The binder covers a surface of a Bacteroidota DUF4440 domain-containing protein where a helix runs beside several strands. Small hydrophobic side chains, threonines and charged residues lie close together here.

Target sequence: MTKTIFICLYFICILCSCNTTPDPAQIDKWKQEIVNAEHAFAKLVSEEGIHKGFTTFAADDAVLMRNNQFIAGKSAIDTLYNGTNATNLQWAPDFVDVSASGDLGYTYGSFTVTSVDSTGNTIENRGVFHTVWQRQADGTWKYVWD

The starting binder is an antibody Fv: VH: EVQLVQSGAEVKKPGASVKVSCKASGYTFFLRIMYWVRQAPGQGLEWIGEILPGDGKANFNEKFKSRATLTVDTSTSTAYLELSSLRSEDTAVYYCARYFFSGYWGQGTLVTVSS VL: DIQMTQSPSSLSASVGDRVTITCKASQNISLLLAWFQQKPGKAPKGLIRSAAILESGVPSRFSGSGSGTDFTLTISSLQPEDFATYYCQQQRKTPWTFGQGTKVEIK

Folding the sequences together gives this model.
């Protein structure tokens, strides 16, 4: 009568004591990086236009949702805005959060688009943005959804 | 409500340095860029530079780049401007501001440079 | 750098007057222009963003117009509290340059 004791199977479970609370200082650093990327994006749009800004900050697999359609991929985004005369698109974030691992974060806030109509009157359109940011292998942030 | 409260007036000699503080309240400090502007007596407004909260990167008007330092302390919601190698033409009121998209300004800090 | 030139440098006006201040940019800034008001001993206050959009709480007698290089601030009926110095600032490209200011004085 052989008695086999399964002592070794529980040893692995004892070693798996995980602290799932992320370091608050690291979380704050990633939030600040995303906010800085958001402002750099807005600055590039103001200086060089929507085409340059949206293609520069896009991840390769970024998706825009426009007029209830998906524009999928950096090449499609580049084509969408090619030849577009920049209008005055301005925005600032009202919120940021980031995953515990720092791989994804998101922002939301208000934007304005200002243009001049055919009669010379200035028109403002307001909206909200929601941007998902992904941390790249080089530590920079690019948008994956907008 | 958003408030920007600056440090008090300073009197300095030529060649010295000055450090002006700006304490922010009423908003999430790191979400918005802090701008620095100065105004010499009887003169117009001049942009000195700006600071991005998270990575401490500042952009400067080239006129000030060699002498100006911008820093932040996010734990106290405070921004700092340091200007070195002071000259008499640096006599001005120095403002911190959050004016892009919606505008808030500190009360100003008079810096007087005289021998 | 984008230079901003305001005209006039000063003007005298009476309560009720229509006042017009111009701002010219050395290169195209699209609609990326702001107007500020400053009273003696006070910090500047935002009036107008994006050339023509009034900031919150700014009276409707203030208006802005223009695009590209030529911009105008208008006060349709000057009030006692409007005697101040007015600045434009381009918001296209760093350095964020201001015009030299226009002082509006009581006649």
């Amino acid at each position: 009568m052989t008695k086999t004791i399964f002592i070794c199977l529980y040893f692995i479970c004892i070693l798996c004591s995980c602290n799932t609370t992320p370091d608050p200082a690291q979380i704050d650093k990633w939030k600040q990086e995303i906010v800085n990327a958001e402002h750099a994006f807005a600055k590039l749009v103001s200086e060089e236009g929507i085409h340059k800004g949206f293609t520069t900050f896009a991840a390769d697999d970024a998706v825009l949702m426009r007029n209830n359609q998906f524009i999928a991929g950096k090449s499609a985004i580049d084509t969408l805005y090619n030849g577009t005369n920049a209008t005055n698109l301005q925005w600032a974030p009202d919120f940021v959060d980031v995953s515990a691992s720092g791989d994804l974060g998101y922002t939301y806030g208000s934007f304005t688009v200002t243009s001049v109509d055919s009669t010379g009157n200035t028109i403002e359109n307001r909206g909200v943005f929601h941007t998902v940011w992904q941390r790249q292998a080089d530590g920079t942030w690019k948008y994956v959804w907008d | 409500e958003v408030q920007l409260v600056q440090s008090g007036a300073e009197v300095k000699k030529p060649g010295a340095s000055v450090k002006v503080s700006c304490k922010a309240s009423g908003y999430t400090f790191f979400l918005r860029i802090m701008y620095w502007v100065r105004q010499a007596p009887g003169q117009g407004l001049e942009w000195i530079g700006e600071i991005l909260p998270g990575d401490g990167k500042a952009n400067f008007n080239e006129k000030f780049k060699s002498r100006a330092t911008l820093t932040v302390d996010t734990s106290t919601s405070t921004a700092y401007l340091e200007l070195s190698s002071l000259r008499s033409e640096d006599t001005a009121v120095y403002y911190c501001a959050r004016y892009f998209f919606s505008g808030y300004w500190g009360q100003g800090t008079l810096v007087t440079v005289s021998s | 750098d984008i230079q901003m030139t305001q005209s006039p440098s000063s003007l005298s006006a009476s309560v009720g007057d229509r006042v017009t201040i111009t701002c010219k940019a050395s290169q195209n800034i699209s609609l990326l222009l702001a107007w500020f008001q400053q009273k003696p001993g006070k910090a500047p206050k935002g009036l107008i963003r994006s050339a023509a959009i009034l900031e919150s709480g700014v009276p409707s007698r203030f208006s802005g117009s223009g695009s590209g290089t030529d911009f105008t601030l208008t006060i349709s009926s000057l009030q006692p509290e409007d005697f101040a110095t007015y600045y434009c600032q381009q918001q296209r490209k760093t350095p964020w340059t201001f015009g030299q200011g226009t002082k509006v004085e009581i006649k």

Numbering is sequential along each chain. Binder residues are marked VH or VL, and unmarked residues belong to the target. All structures and binding effects here are model predictions, so experiments might show something different. Each step applies swaps to the best design so far, called the template, and is compared with it.

## Step 1: VL 50 and 96

VL S50R/W96Y is predicted to be advantageous. VL Ser50 hydrogen bonds to Gln90; the longer arginine also bonds to Thr112 and Thr114 and forms a salt bridge with Glu124. VL Tyr96 grazes Lys43, where tryptophan grazed Glu47. Either swap could be responsible, and both enter the template.

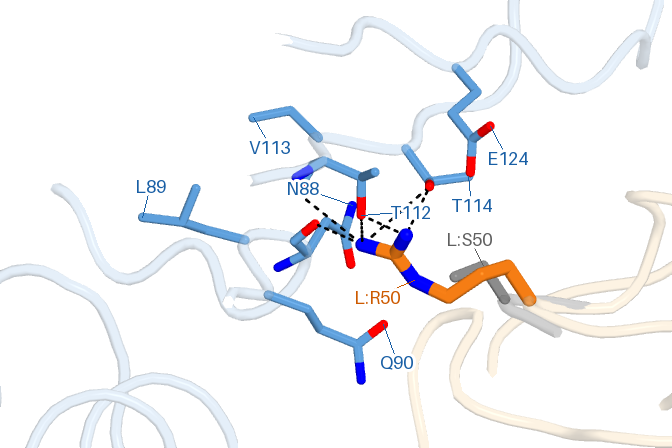
VL S50R, with the old side chain gray, the new one orange, and target residues including Gln90, Thr112 and Glu124 blue. Each close-up shows one of several predicted models, with close polar atoms joined by dashes; only those that persist from model to model count as bonds in the text.

## Step 2: VH 100 and VL 50

With VH F100Y / VL R50S, predicted affinity increases. VH Tyr100 lies against Gln90, Trp91 and Ala92, as phenylalanine did, while the restored VL Ser50 gives up arginine's extra bonds. These contacts do not explain the gain. Both swaps are kept.

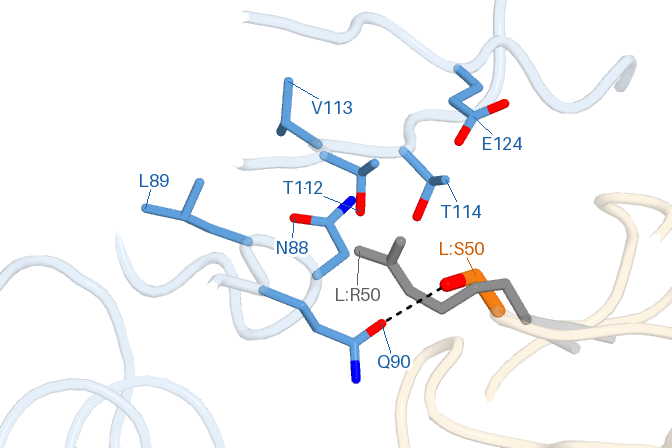
VL R50S beside Gln90, Thr112, Thr114 and Glu124.

## Step 3: VH 31 and 55

VH L31H/D55R is predicted to be severely damaging. In the template, VH Leu31 rests on Val35 and the stretch from Pro93 to Val96, and VH Asp55 hydrogen bonds to Asn36. The variant cannot be placed reliably, though polar histidine may suit that largely hydrophobic patch poorly. The template stands.

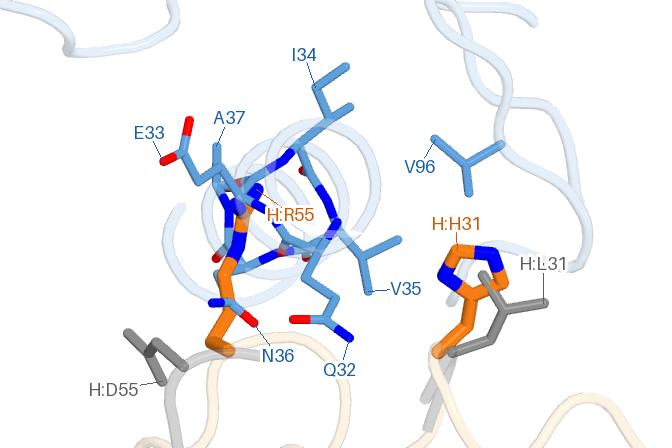
VH L31H/D55R laid onto the template's pose, near Gln32, Val35 and Asn36.

## Step 4: VH 30 and 32

Computed binding goes up with VH F30W/R32K. VH Trp30 covers the same residues as phenylalanine: Lys31, Gln32, Val35 and Val96. VH Lys32 preserves arginine's salt bridge to Asp94 and trades contact with Ala92 for a hydrogen bond to the Pro93 backbone, which may anchor the loop better. Both carry forward.

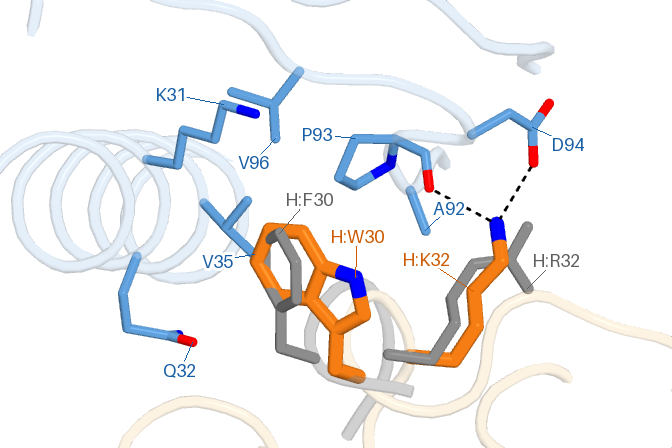
VH F30W/R32K with Val35, Pro93, Asp94 and Val96.

## Step 5: VH 99 and 100

The VH Y99V/Y100L variant is expected to be a much weaker binder and is discarded. VH Tyr99 has no lasting target contact, but VH Tyr100 lies along Gln90 to Ala92 and hydrogen bonds to the Trp91 backbone. Losing that ring and hydroxyl is a plausible cause, although the variant's pose is too uncertain to check.

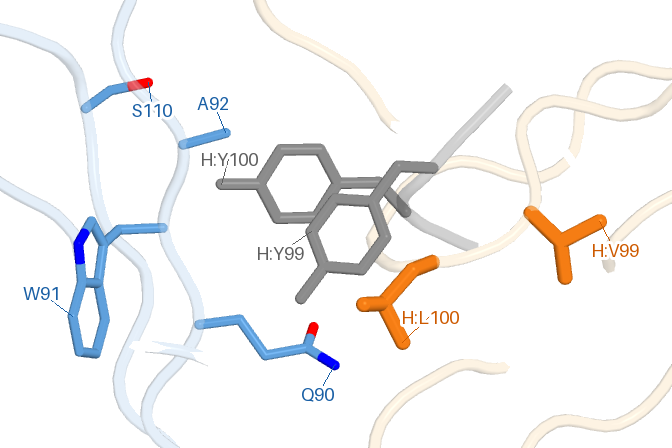
VH Y99V/Y100L overlaid on the template's pose, beside Gln90, Trp91 and Ala92.

## Step 6: VL 30 and 32

Predicted binding is improved by VL S30N/L32Y. VL Tyr32 retains leucine's contacts with Ser46 and Asn88 and adds a hydrogen bond to the Leu89 backbone, which a leucine side chain cannot make. This may outweigh the loss of serine's bond to the backbone of Thr87, a residue VL Asn30 only brushes. Both join the template.

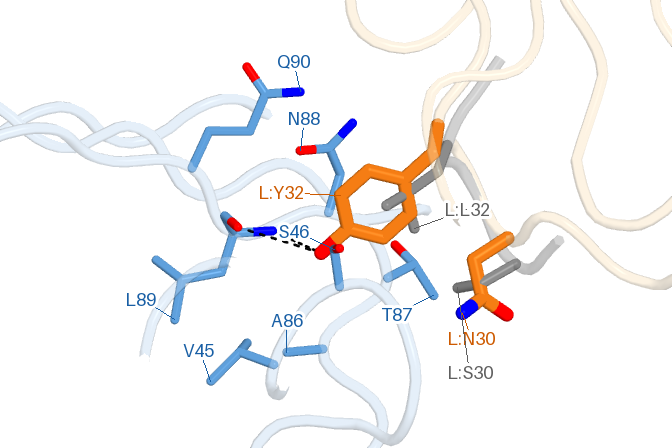
VL S30N/L32Y near Ser46, Thr87, Asn88 and Leu89.

## Step 7: Glutamates at VH 31 and 55

With VH L31E/D55E, predicted affinity decreases. VH Glu31 bonds to the Phe95 backbone, but loses leucine's packing against Val35 and Pro93 and brings a negative charge near Asp94, probably causing repulsion. VH Glu55 exchanges aspartate's bond to Asn36 for one from its own backbone to Gln32. Neither is kept.

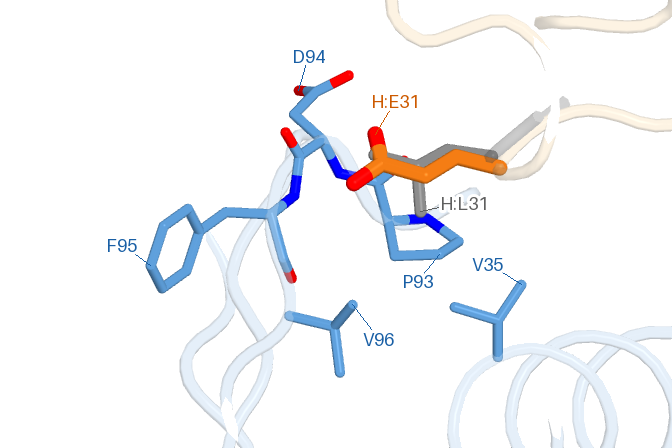
VH L31E among Val35, Pro93, Asp94 and Phe95.

## Step 8: Position 31 in both chains

Computed binding goes down sharply for VH L31W / VL L31Q, so both leucines stay. VL Leu31 normally nestles against Thr87, Thr114, Ser115 and Val116, with its backbone bonded to Thr87 and Asn88. No dependable pose emerges. Glutamine may be too polar here, and tryptophan may fit poorly beside Val35.

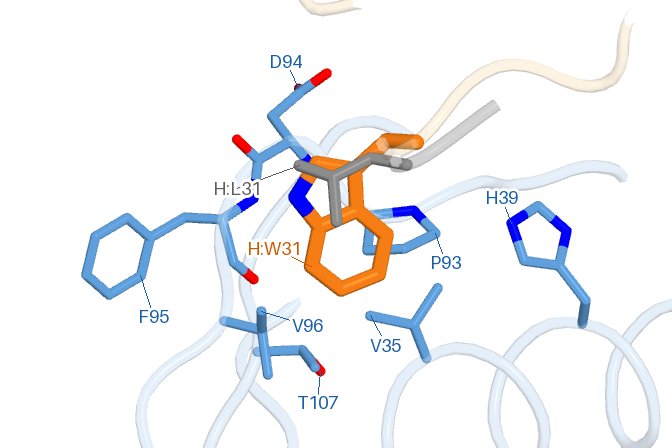
VH L31W laid onto the template's pose, near Val35, His39 and Pro93.

## Step 9: VH 33, VL 30 and 31

VH I33V / VL N30Y/L31I is predicted to be strongly damaging and is dropped. VH Val33 still meets His39, and VL Tyr30 remains peripheral. VL Ile31, however, loses leucine's backbone hydrogen bonds and its packing against Thr87, Ser115 and Val116. Isoleucine branches closer to the backbone, which may prevent the loop from seating.

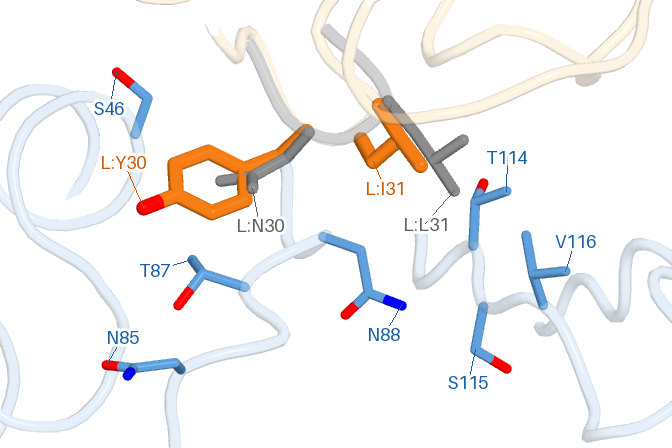
VL N30Y/L31I with Thr87, Asn88, Thr114 and Val116.

## Step 10: VH 52 and 101, VL 32

Predicted binding is greatly reduced by VH L52M/F101D / VL Y32I. VH Met52 keeps the His39 contact, VH Asp101 leaves Thr112, and VL Ile32 cannot supply tyrosine's bond to the Leu89 backbone. The salt bridge between VL Arg49 and Glu124 also disappears. Several losses may add up, and the template is unchanged.

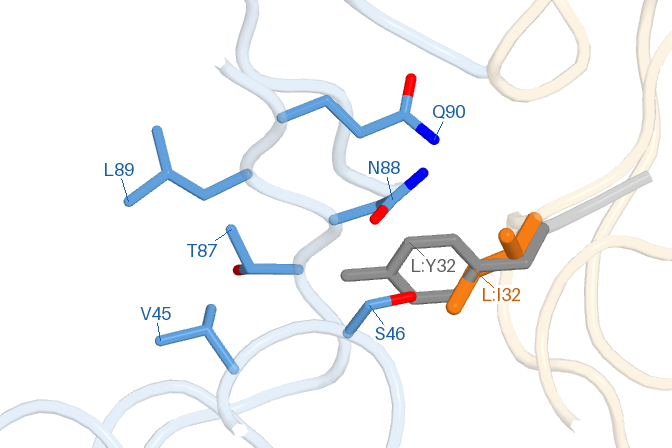
VL Y32I beside Ser46, Asn88 and Leu89.

## Step 11: VH 30, 99 and 101

VH W30F/Y99D/F101P is expected to be a stronger binder and becomes the template. The swapped residues themselves touch less: VH Phe30 keeps only Val96, VH Asp99 has no stable contact, and VH Pro101 skims Ser110 instead of resting on Thr112. Yet VH Tyr100 gains contact with Gln90 and a bond to the Thr112 backbone. Its new neighbours, including the rigid proline, may position it better.

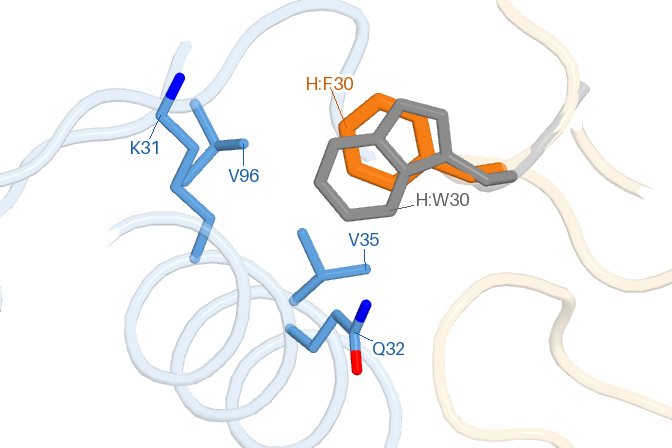
VH W30F with Lys31, Gln32, Val35 and Val96.

## Step 12: VH 52 and VL 92

For VH L52Y / VL R92T, predicted affinity decreases steeply. Both original residues engage the helix: VH Leu52 sits against Val35, Asn36 and His39, while VL Arg92 hydrogen bonds with Ser46 and Glu47. Tyrosine may be too bulky or threonine too short, but there is no trustworthy pose to tell. Both are rejected.

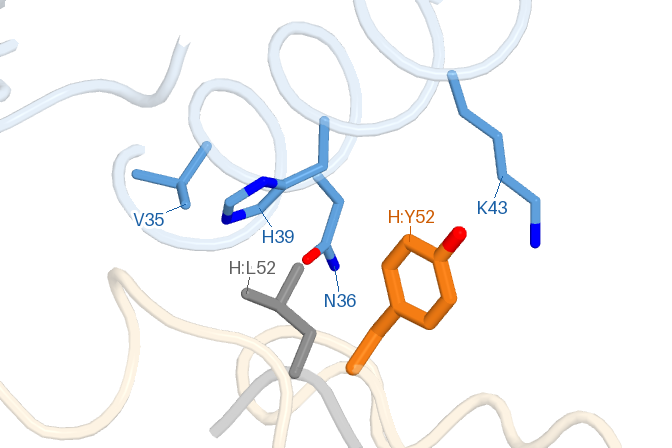
VH L52Y near Val35, Asn36, His39 and Lys43.

## Step 13: VH 100 and VL 49

Computed binding goes down with VH Y100M / VL R49W. VH Met100 still touches Gln90 and Trp91 but lacks tyrosine's contacts with Ala92 and Phe111 and its bonds to Thr112. VL Trp49 replaces the Glu124 salt bridge with packing. Nonpolar contact seems a poor substitute for these polar interactions, and the template stays.

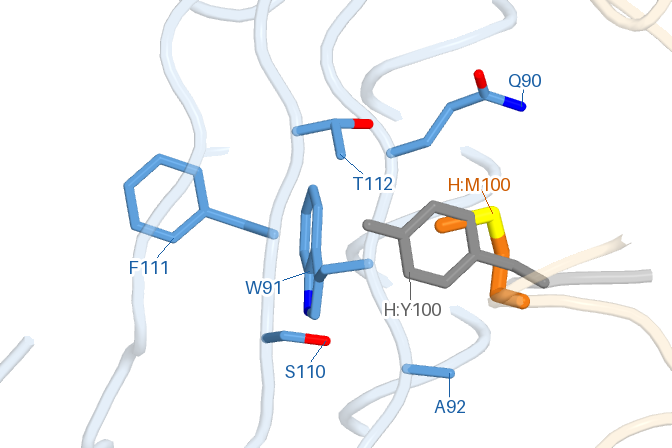
VH Y100M beside Gln90, Trp91, Phe111 and Thr112.

## Step 14: VL 32 and 53

VL Y32H/I53H is predicted to be damaging and is set aside. VL His32 bonds to Ser46 and Asn88 but misses the Leu89 backbone, probably because it is shorter. VL His53 bonds to Glu124 at the cost of isoleucine's packing there and against Thr114 and Thr122. The new hydrogen bonds apparently do not compensate.

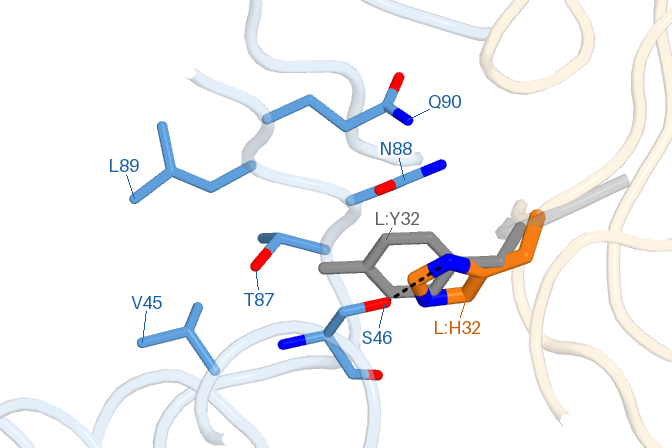
VL Y32H with Ser46, Asn88, Leu89 and Gln90.

## Step 15: VL 31, 53 and 92

Predicted binding is heavily reduced by VL L31H/I53R/R92Y, leaving the template as it was. The swaps replace the aliphatic VL Leu31 and VL Ile53 around Thr114 with polar residues and remove the arginine that meets Glu47. The variant's placement is uncertain, so contacts cannot identify the cause.

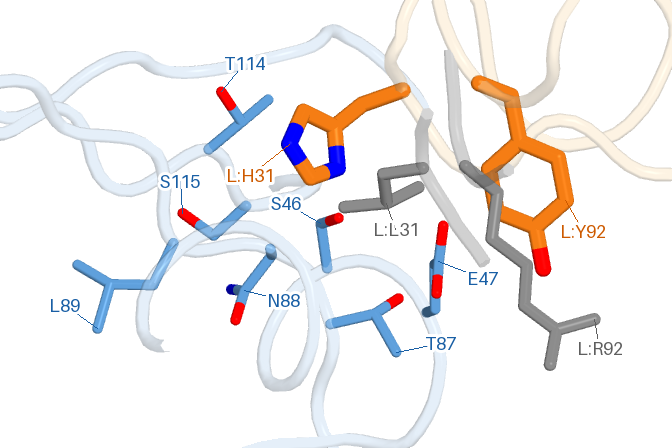
VL L31H/R92Y near Ser46, Glu47, Thr87 and Thr114.

## Step 16: VH 100 and VL 92

VH Y100R / VL R92T is expected to be a weaker binder. VH Arg100 makes only glancing contacts and loses the bonds to Thr112, suggesting that a flexible, charged chain fits less well than a flat ring. VL Thr92 retains its backbone bond to Ser46 but releases Glu47. Neither carries forward.

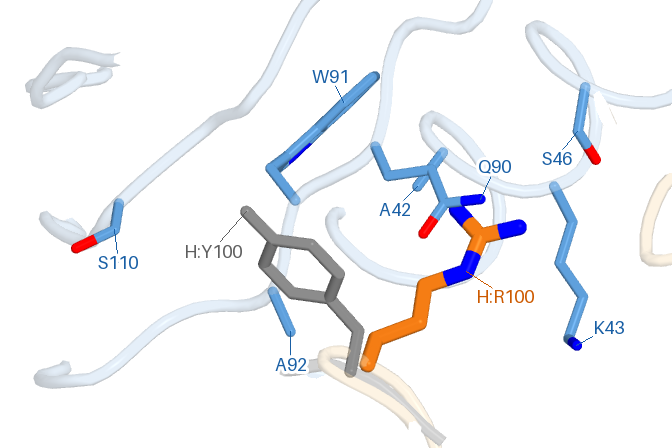
VH Y100R among Lys43, Ser46, Gln90 and Trp91.

## Step 17: VL 32 and 50

With VL Y32L/S50L, predicted affinity decreases, and the template is retained. VL Leu32 loses the Leu89 bond and the Asn88 contact. VL Leu50 packs more widely than serine but cannot replace its bonds to Asn88 and Thr114. VL Leu31 also loses hold of Thr87, so the hydroxyls may help seat this whole region.

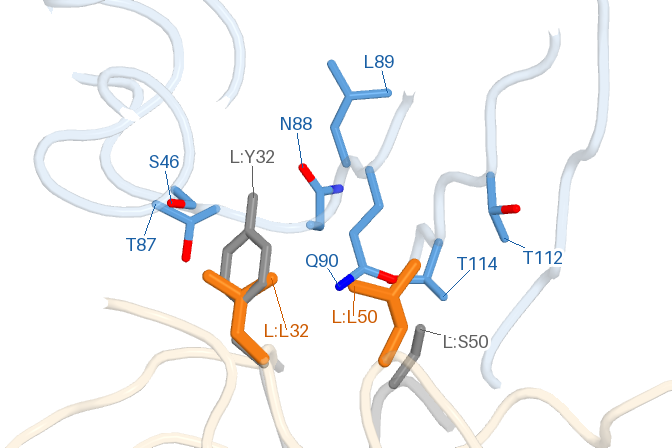
VL Y32L/S50L beside Asn88, Leu89, Gln90 and Thr114.

## What the target wants

The best design comes from step 11 and is expected to be a much stronger binder than the start, with a confidently modelled interface. It carries VH R32K/Y99D/F100Y/F101P and VL S30N/L32Y/W96Y.

Final sequence: VH: EVQLVQSGAEVKKPGASVKVSCKASGYTFFLKIMYWVRQAPGQGLEWIGEILPGDGKANFNEKFKSRATLTVDTSTSTAYLELSSLRSEDTAVYYCARDYPSGYWGQGTLVTVSS VL: DIQMTQSPSSLSASVGDRVTITCKASQNINLYLAWFQQKPGKAPKGLIRSAAILESGVPSRFSGSGSGTDFTLTISSLQPEDFATYYCQQQRKTPYTFGQGTKVEIK

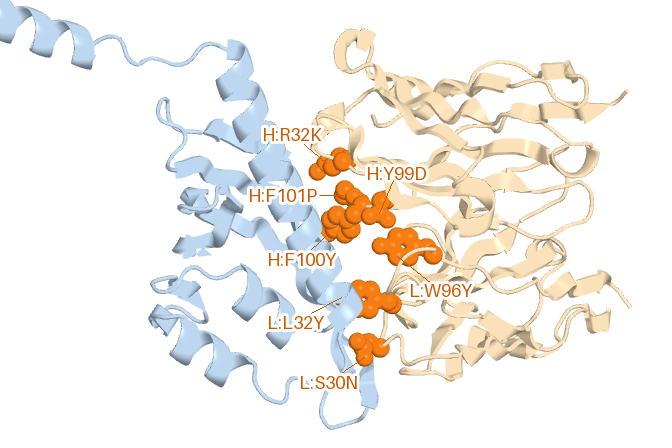
The final complex, with the target pale blue, the binder pale orange and side chains that differ from the start as orange spheres.

Because swaps come in groups, preferences at single positions are inferences. Along the strands, the predictions favor tyrosines that both pack and hydrogen bond to target backbone: VH Tyr100 at Thr112 and VL Tyr32 at Leu89. They also favor leucine at VH 31, between Val35 and Pro93, and at VL 31, against Thr114 to Val116. VH Leu52 and VL Ile53 add aliphatic packing, and VL Ser50 supplies a small hydrogen-bonding group.

Around these, the favored design pairs VH Lys32 with Asp94, VH Glu50 with Lys43 and VL Arg49 with Glu124, and keeps VL Arg92 against Glu47. The predictions argue against removing either key tyrosine, bringing negative charge beside Asp94, or placing polar, bulky or differently branched side chains where the leucines at VH 31 and VL 31 sit.